The target is N utilization substance protein B homolog (NusB) from Mycoplasmatota.

Target sequence: MNNDSSSKISEKDKRILFLLNKYKARMHIINCIYQSELFNKNLSIQEILENCGENQLNANEIESLKIIEAKYDVFTRIAKKFISEDWEWNRILPLSRAIIIYGEYELLFNDPRVVINEMVNISKIYSPNNDYKFINKVLDLVSKNVIKKNTKDEKEN

Starting minibinder sequence: ERERLREYKRAFKSEIRSLIRIAEKLKSTFSREEAEEYYHFAYHFAKLYYLEYEFLKRLYDDDDDDDDDDDIFRRFFRWFRRAFR

Predicted starting complex, target first:
Amino acid sequence: MNNDSSSKISEKDKRILFLLNKYKARMHIINCIYQSELFNKNLSIQEILENCGENQLNANEIESLKIIEAKYDVFTRIAKKFISEDWEWNRILPLSRAIIIYGEYELLFNDPRVVINEMVNISKIYSPNNDYKFINKVLDLVSKNVIKKNTKDEKEN
Amino acid sequence: ERERLREYKRAFKSEIRSLIRIAEKLKSTFSREEAEEYYHFAYHFAKLYYLEYEFLKRLYDDDDDDDDDDDIFRRFFRWFRRAFR
């Protein structure tokens, strides 16, 4: 029952906690975007903080949400551009829209292959349908057509 | 340590209340597909909190009041399954 070992935190446990915290931070941000899409409202950090209370989001999550709020219309317009060839944005379910918007945010800073894989995995877990295939296609198009020329910022020449 | 667990429990309870509040609005406002998606999301989102809570309990070796803690998670998942049907 009570081991009192105080389980000296192993290196494996530290890594698990680190990865879990990163994953949870993504899910916190996605949930905020999801609620905006679900209720057809603009993302508002002020409204989020009023509804979630002051300690549901850490400083990094709040900073990310401020950036996403500032670029929300741009991310939506970019997504609509690559959806309209196959689908209408409003026919996509709100969670899938939120994952796409968040994925666009991550594509600004991180390796597209990693970002897309992570967004697909989130969709597989949290969505009850097969939208992960569609999410993969949209984010791949965005990375190749909108973000691609920024790859030189990653390392250099 | 124990303060971190208490903070985590408060955050989880607050999140659960938020999930329930949204789910109540879904009953009369959203399409069946939107409601089903949100119920699925809420289940897994709450599960993420539960898994991290269990992990933190193991790291900090905290066994006090286990019945009360588990009851909160179980009541949410039971409520969720009723609402989803």

All structures and binding effects described here are computed, not measured.

## Variant 1

L26V changes a helix 1 residue that grazes target L38, and E34Y a helix 2 residue resting on target P94. Predicted affinity rises, and this variant becomes the parent. The new tyrosine covers target L93 as well as P94, while the valine makes only glancing contacts. A ring probably suits this nonpolar patch better than a carboxylate, though neither substitution is tested alone.

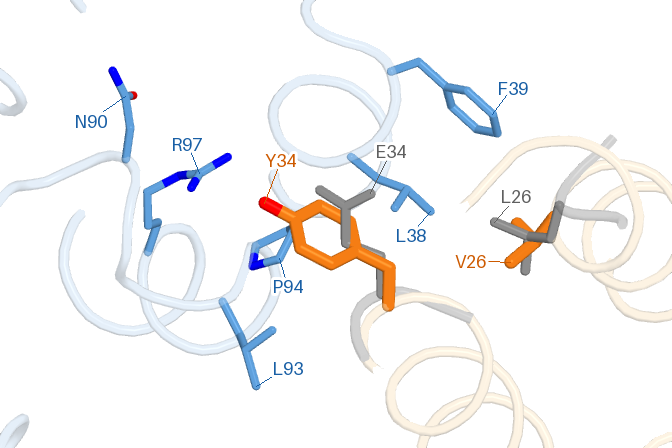
E34Y and L26V near target L38, F39, L93 and P94, with old side chains gray, new ones orange and target residues blue. Each close-up shows one of several predicted models, with close polar atoms joined by dashes; the text follows the consensus of the predictions, so the two can differ.

## Variant 2

I22V, F30Q, F45M and L59M are combined. Binder I22 in helix 1 touches target Q35 and F39, and F30 in the loop touches target L38 and F39. In helix 2, F45 meets target M27, H28, N31 and Y126, and L59 meets target I9 and D13.

The calculation favors the set, and all four pass into the parent. Q30 hydrogen-bonds to the backbone of target L38, and binder V26 and Y34 now settle against that leucine. V22 keeps its partners, M45 retains target M27 and Y126, and M59 trades target D13 for L17. Smaller side chains may let the helices seat more closely.

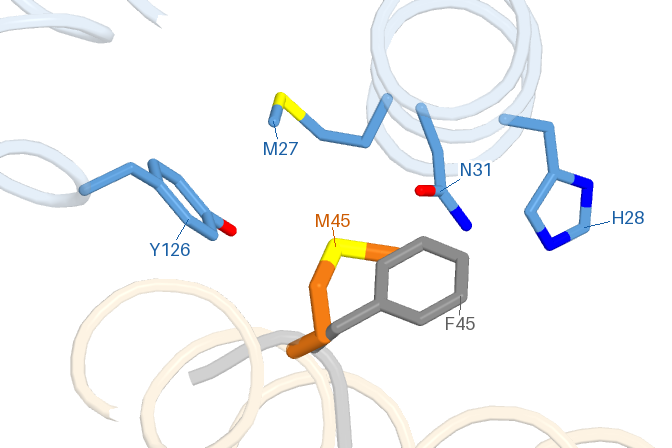
F45M beside target M27, H28, N31 and Y126.

## Variant 3

E15K alters a helix 1 residue that skims target H28 and the E54–Q56 loop. E52N replaces a helix 2 glutamate that touches target L17 and forms a salt bridge with target K24. Predicted binding is weaker, so the parent stays. K15 gains contact with target H28 and the Q56 backbone, and N52 hydrogen-bonds to target N21. These additions probably cannot offset the lost charge pair and packing.

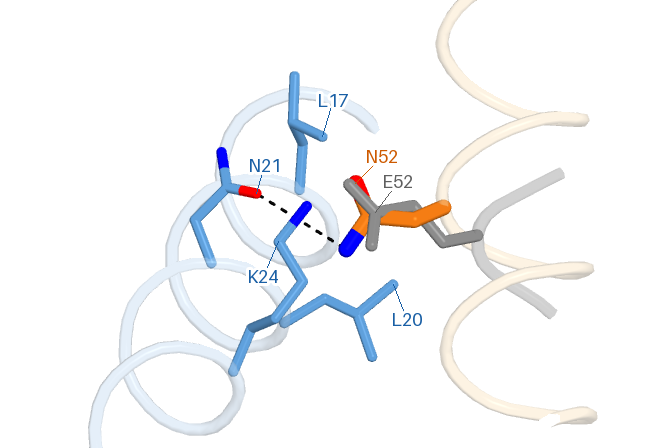
E52N with target L17, L20, N21 and K24.

## Variant 4

E37M, L48M, F55Y and R58E all lie in helix 2. Binder E37 hydrogen-bonds to target Y34 and the L95 backbone, and L48 lies against target Y23, K24 and M27. F55 covers target D13, I16, L17 and L20, while R58 pairs with target D13.

The result is a predicted loss, and the set is dropped. M48 keeps its contacts and Y55 hydrogen-bonds to target D13, but both hydrogen bonds at position 37 and the salt bridge at 58 disappear. Those losses are plausible causes, and E58 may also be repelled by the aspartate.

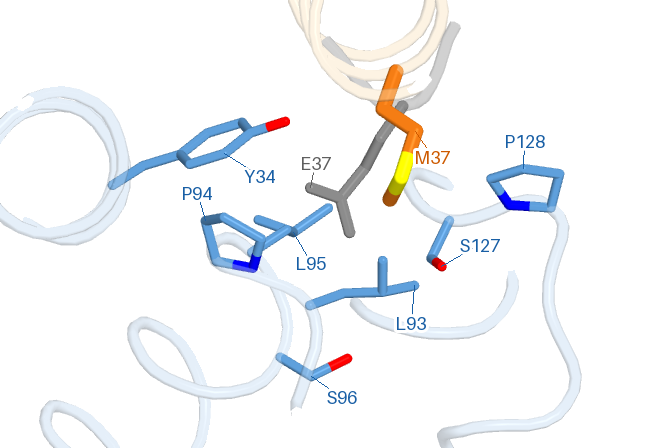
E37M among target Y34, L93, L95 and P128.

## Variant 5

E7K, at a helix 1 position with no lasting target contact, accompanies E52N, which again replaces the partner of target K24 and L17. Predicted affinity falls sharply, and the parent is retained. N52 once more exchanges the salt bridge for a hydrogen bond to target N21, and binder H40 and H44 lose their bonds to the target I125 backbone. The shared E52N is suspect, but K7 contacts nothing steadily, so the larger drop is not clearly explained.

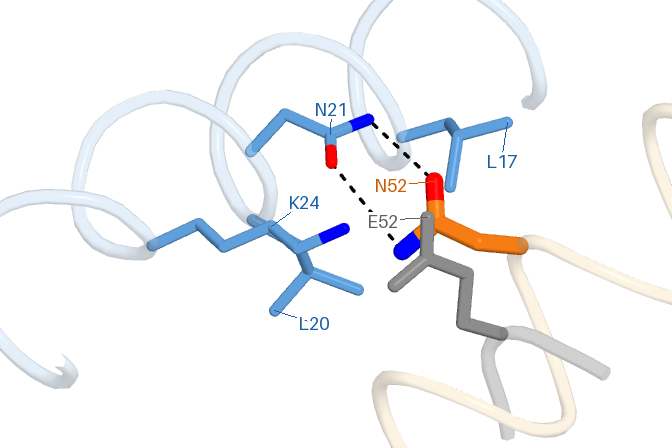
E52N facing target L17, L20, N21 and K24.

## Variant 6

This variant carries E15R, F41M, F55A and L56I. Binder E15 lightly touches target H28 and the E54–Q56 loop. In helix 2, F41 sits among target M27, N31, Y34, L95 and Y126, F55 spans target D13, I16, L17 and L20, and L56 touches target L17.

The combination is predicted to be damaging and is discarded. M41 loses target N31, while A55 and I56 reach only target L17. R15 bonds to the target loop backbone but approaches the like charge of target K24. Removing two rings probably costs nonpolar burial.

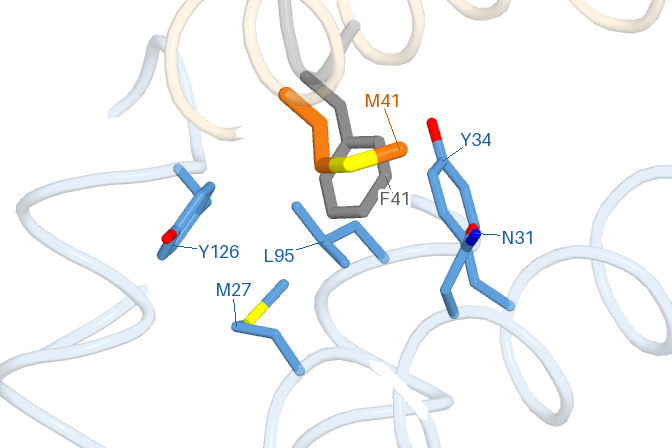
F41M surrounded by target M27, N31, Y34, L95 and Y126.

## Variant 7

Y8R and R21K in helix 1 join H40V and L48W in helix 2. Y8 grazes target N21, and R21 forms a salt bridge with target E54. H40 lies along target I125–P128, and L48 against target Y23, K24 and M27.

The calculation disfavors this variant, leaving the parent in place. K21 loses the salt bridge, V40 gives up the bond to target I125 and most packing, and R8 nears positively charged target K24. W48 shifts to target L20 and Y23. Any of these could contribute.

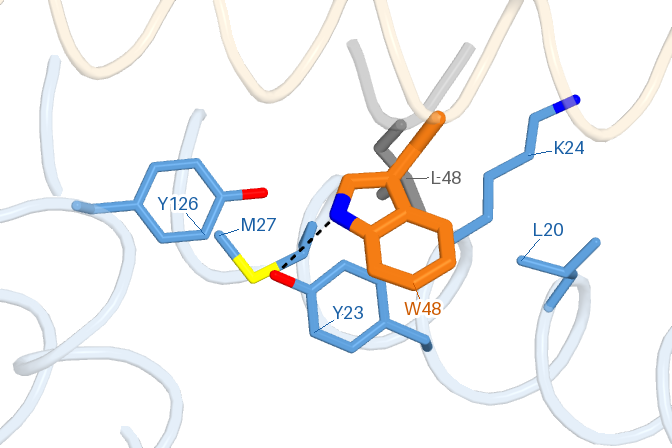
L48W near target L20, Y23, K24 and M27.

## Variant 8

V22T changes the residue against target Q35 and F39, and E52Y the one against target L17 and K24. Predicted affinity falls, and neither is kept. T22 retains only target F39. Y52 reaches more of the target helix and hydrogen-bonds to its N21, yet cannot form a salt bridge. As with E52N, this suggests that negative charge matters here.

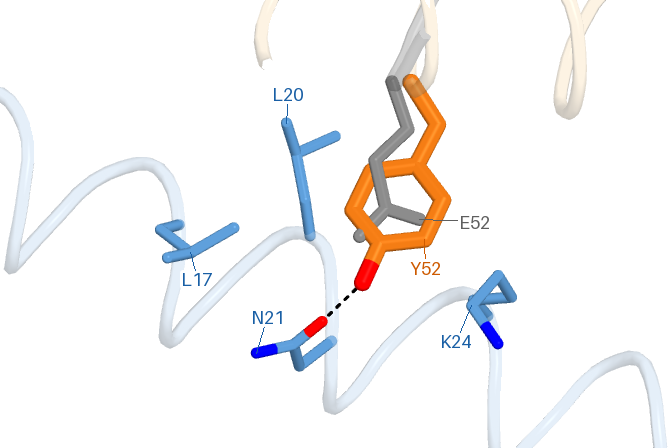
E52Y alongside target L17, L20, N21 and K24.

## Variant 9

The substitutions are V22I, E37Y, L48F and M59I. In the parent, V22 touches target Q35 and F39, E37 bonds to target Y34 and L95, L48 meets target Y23, K24 and M27, and M59 meets target I9 and L17.

They are predicted to be tolerated, without a gain, so the parent stands. Y37 rests on target L93 and P128, F48 exchanges target M27 for L20, I22 keeps target Q35, and I59 moves to target D13. Aromatic packing and a new bond from binder E15 to target H28 may balance the lost hydrogen bonds.

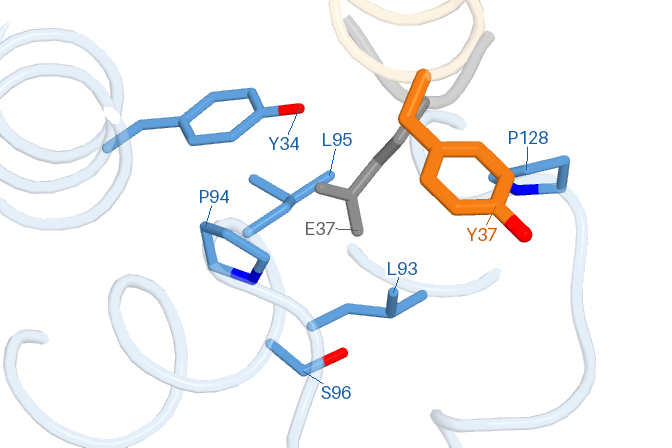
E37Y with target Y34, L93, L95 and P128.

## Variant 10

Y8E replaces a residue that just reaches target N21, and Y43K a helix 2 residue without steady target contact. Predicted binding is essentially unchanged, and the parent is kept. Neither new side chain engages the target, which probably explains why charges are accepted here.

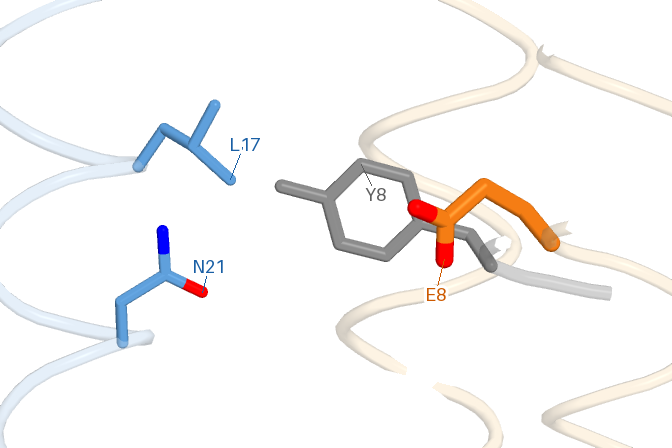
Y8E near target L17 and N21.

## Variant 11

E15D shortens the side chain skimming target H28 and the E54–Q56 loop, and L51I alters a helix 2 contact with target L20. The pair brings a predicted loss and is set aside. D15 remains marginal, while I51 no longer holds target L20. Branching nearer the backbone may deny isoleucine the reach of leucine.

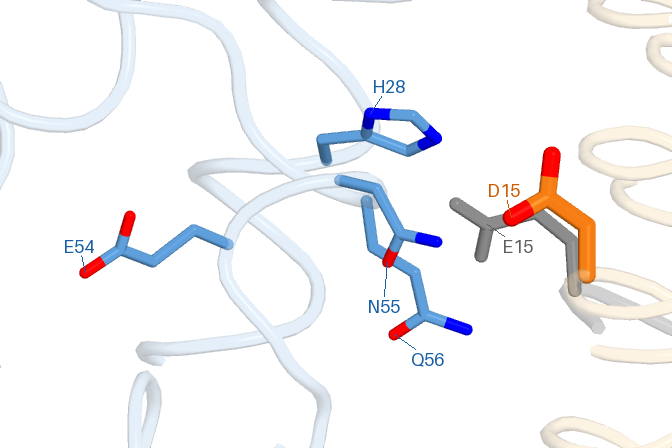
E15D beside target H28, E54, N55 and Q56.

## Variant 12

M45R changes the residue on target M27 and Y126, and F55W the ring on target D13, I16, L17 and L20. Predicted binding weakens, and the parent carries on. R45 keeps both partners but brings charge to a largely nonpolar site. W55 retains only target L17, perhaps because it is too bulky, and binder H44 loses target I125.

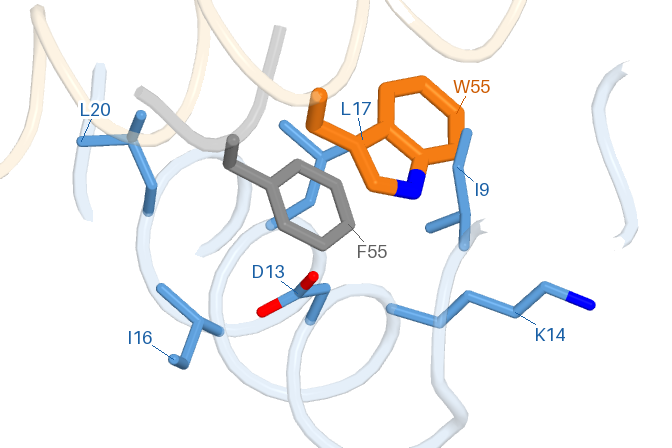
F55W with target D13, I16, L17 and L20.

## Variant 13

Y34E, H40N, H44G and F55V run along helix 2. Binder Y34 covers target L38, L93 and P94, both histidines bond to the target I125 backbone, and F55 covers the patch around target I16 and L17.

Predicted affinity drops, so none is adopted. E34 loses target L93, N40 and G44 scarcely reach the target, and V55 touches only target L17. Shrinking four side chains probably leaves too little surface buried.

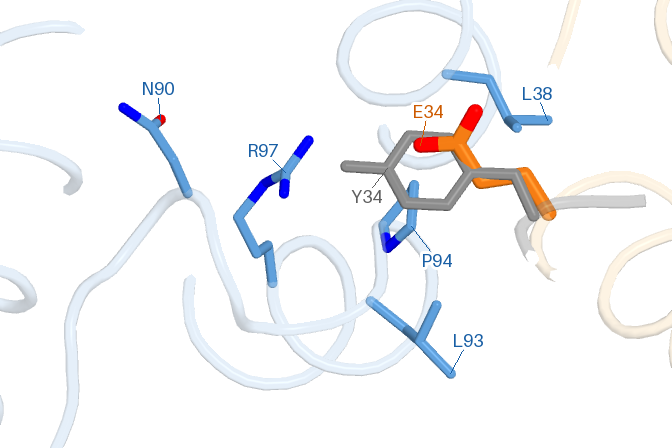
Y34E near target L38, L93 and P94.

## Variant 14

Y38F and M45Y are combined with H44G and F55V. Binder Y38, in helix 2, contacts target Y34 and L38, and M45 contacts target M27 and Y126. H44 lies on target I125 and Y126, and F55 on the patch around target I16 and L17.

This set is disfavored by the calculation and not retained. F38 preserves its contacts, and Y45 swaps target Y126 for N31. G44 nearly loses touch, and V55 keeps only target D13. These two truncations, shared with variant 13, are the likelier causes.

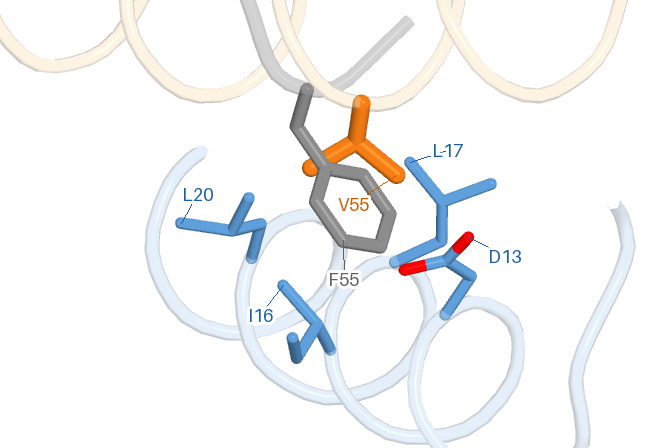
F55V facing target D13, I16, L17 and L20.

## Variant 15

R17K alters a helix 1 residue brushing target E54, and M45L the residue against target M27 and Y126. Predicted binding is weaker, and the parent remains. Both positions keep their partners, so direct contacts do not explain the result. Elsewhere, binder H44 and Y49 lose hydrogen bonds to target I125 and H28, possibly reflecting a small shift in seating.

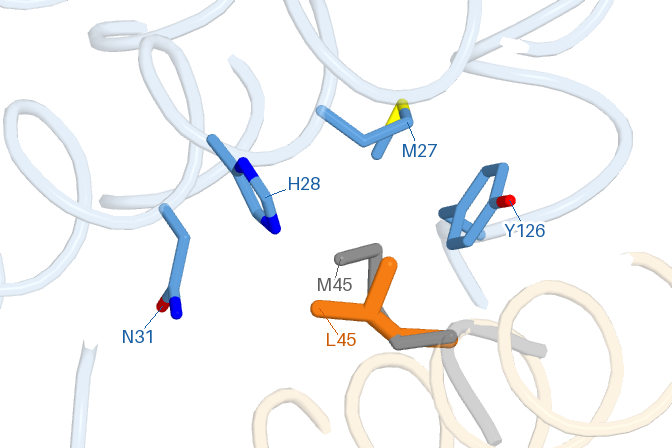
M45L among target M27, H28, N31 and Y126.

## Final design

Variant 2 is the best overall, carrying I22V, L26V, F30Q, E34Y, F45M and L59M. Its predicted binding is far stronger than that of the starting design, and its interface is modelled with confidence.

Final sequence: ERERLREYKRAFKSEIRSLIRVAEKVKSTQSREYAEEYYHFAYHMAKLYYLEYEFLKRMYDDDDDDDDDDDIFRRFFRWFRRAFR

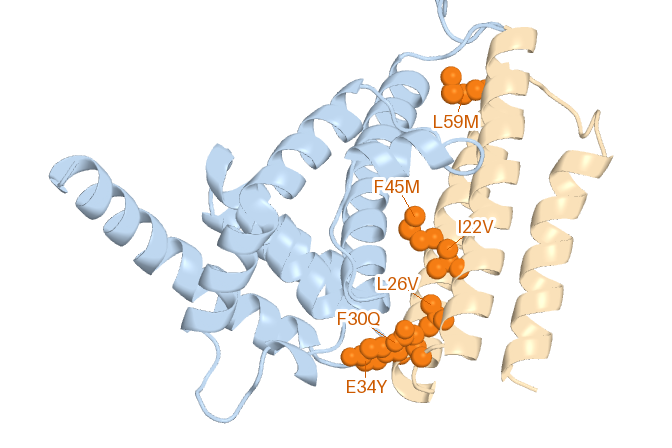
The final complex, with the target pale blue, the binder pale orange and side chains that differ from the start as orange spheres.

## What the target wants

Because substitutions come in groups, preferences at single positions are inferences. The predictions favor a binder whose helix 2 lays a largely nonpolar stripe along the target: tyrosine at 34 over target L93 and P94, phenylalanine at 41 and methionine at 45 on target M27 and Y126, leucines at 48 and 51, and phenylalanine at 55 over target I16, L17 and L20. Compact valines at 22 and 26, with glutamine at 30, suit the area around target L38 and F39.

The favored polar anchors are binder E52, R58 and R21, paired with target K24, D13 and E54 respectively, and histidines at 40 and 44 bonding to the target I125 backbone. Glutamate at 37 adds hydrogen bonds, although tyrosine there is tolerated in a combination that includes phenylalanine at 48.

The calculation disfavors variants that break those salt bridges, shrink the histidines, replace binder M45 or F55, or bring positive charge close to target K24.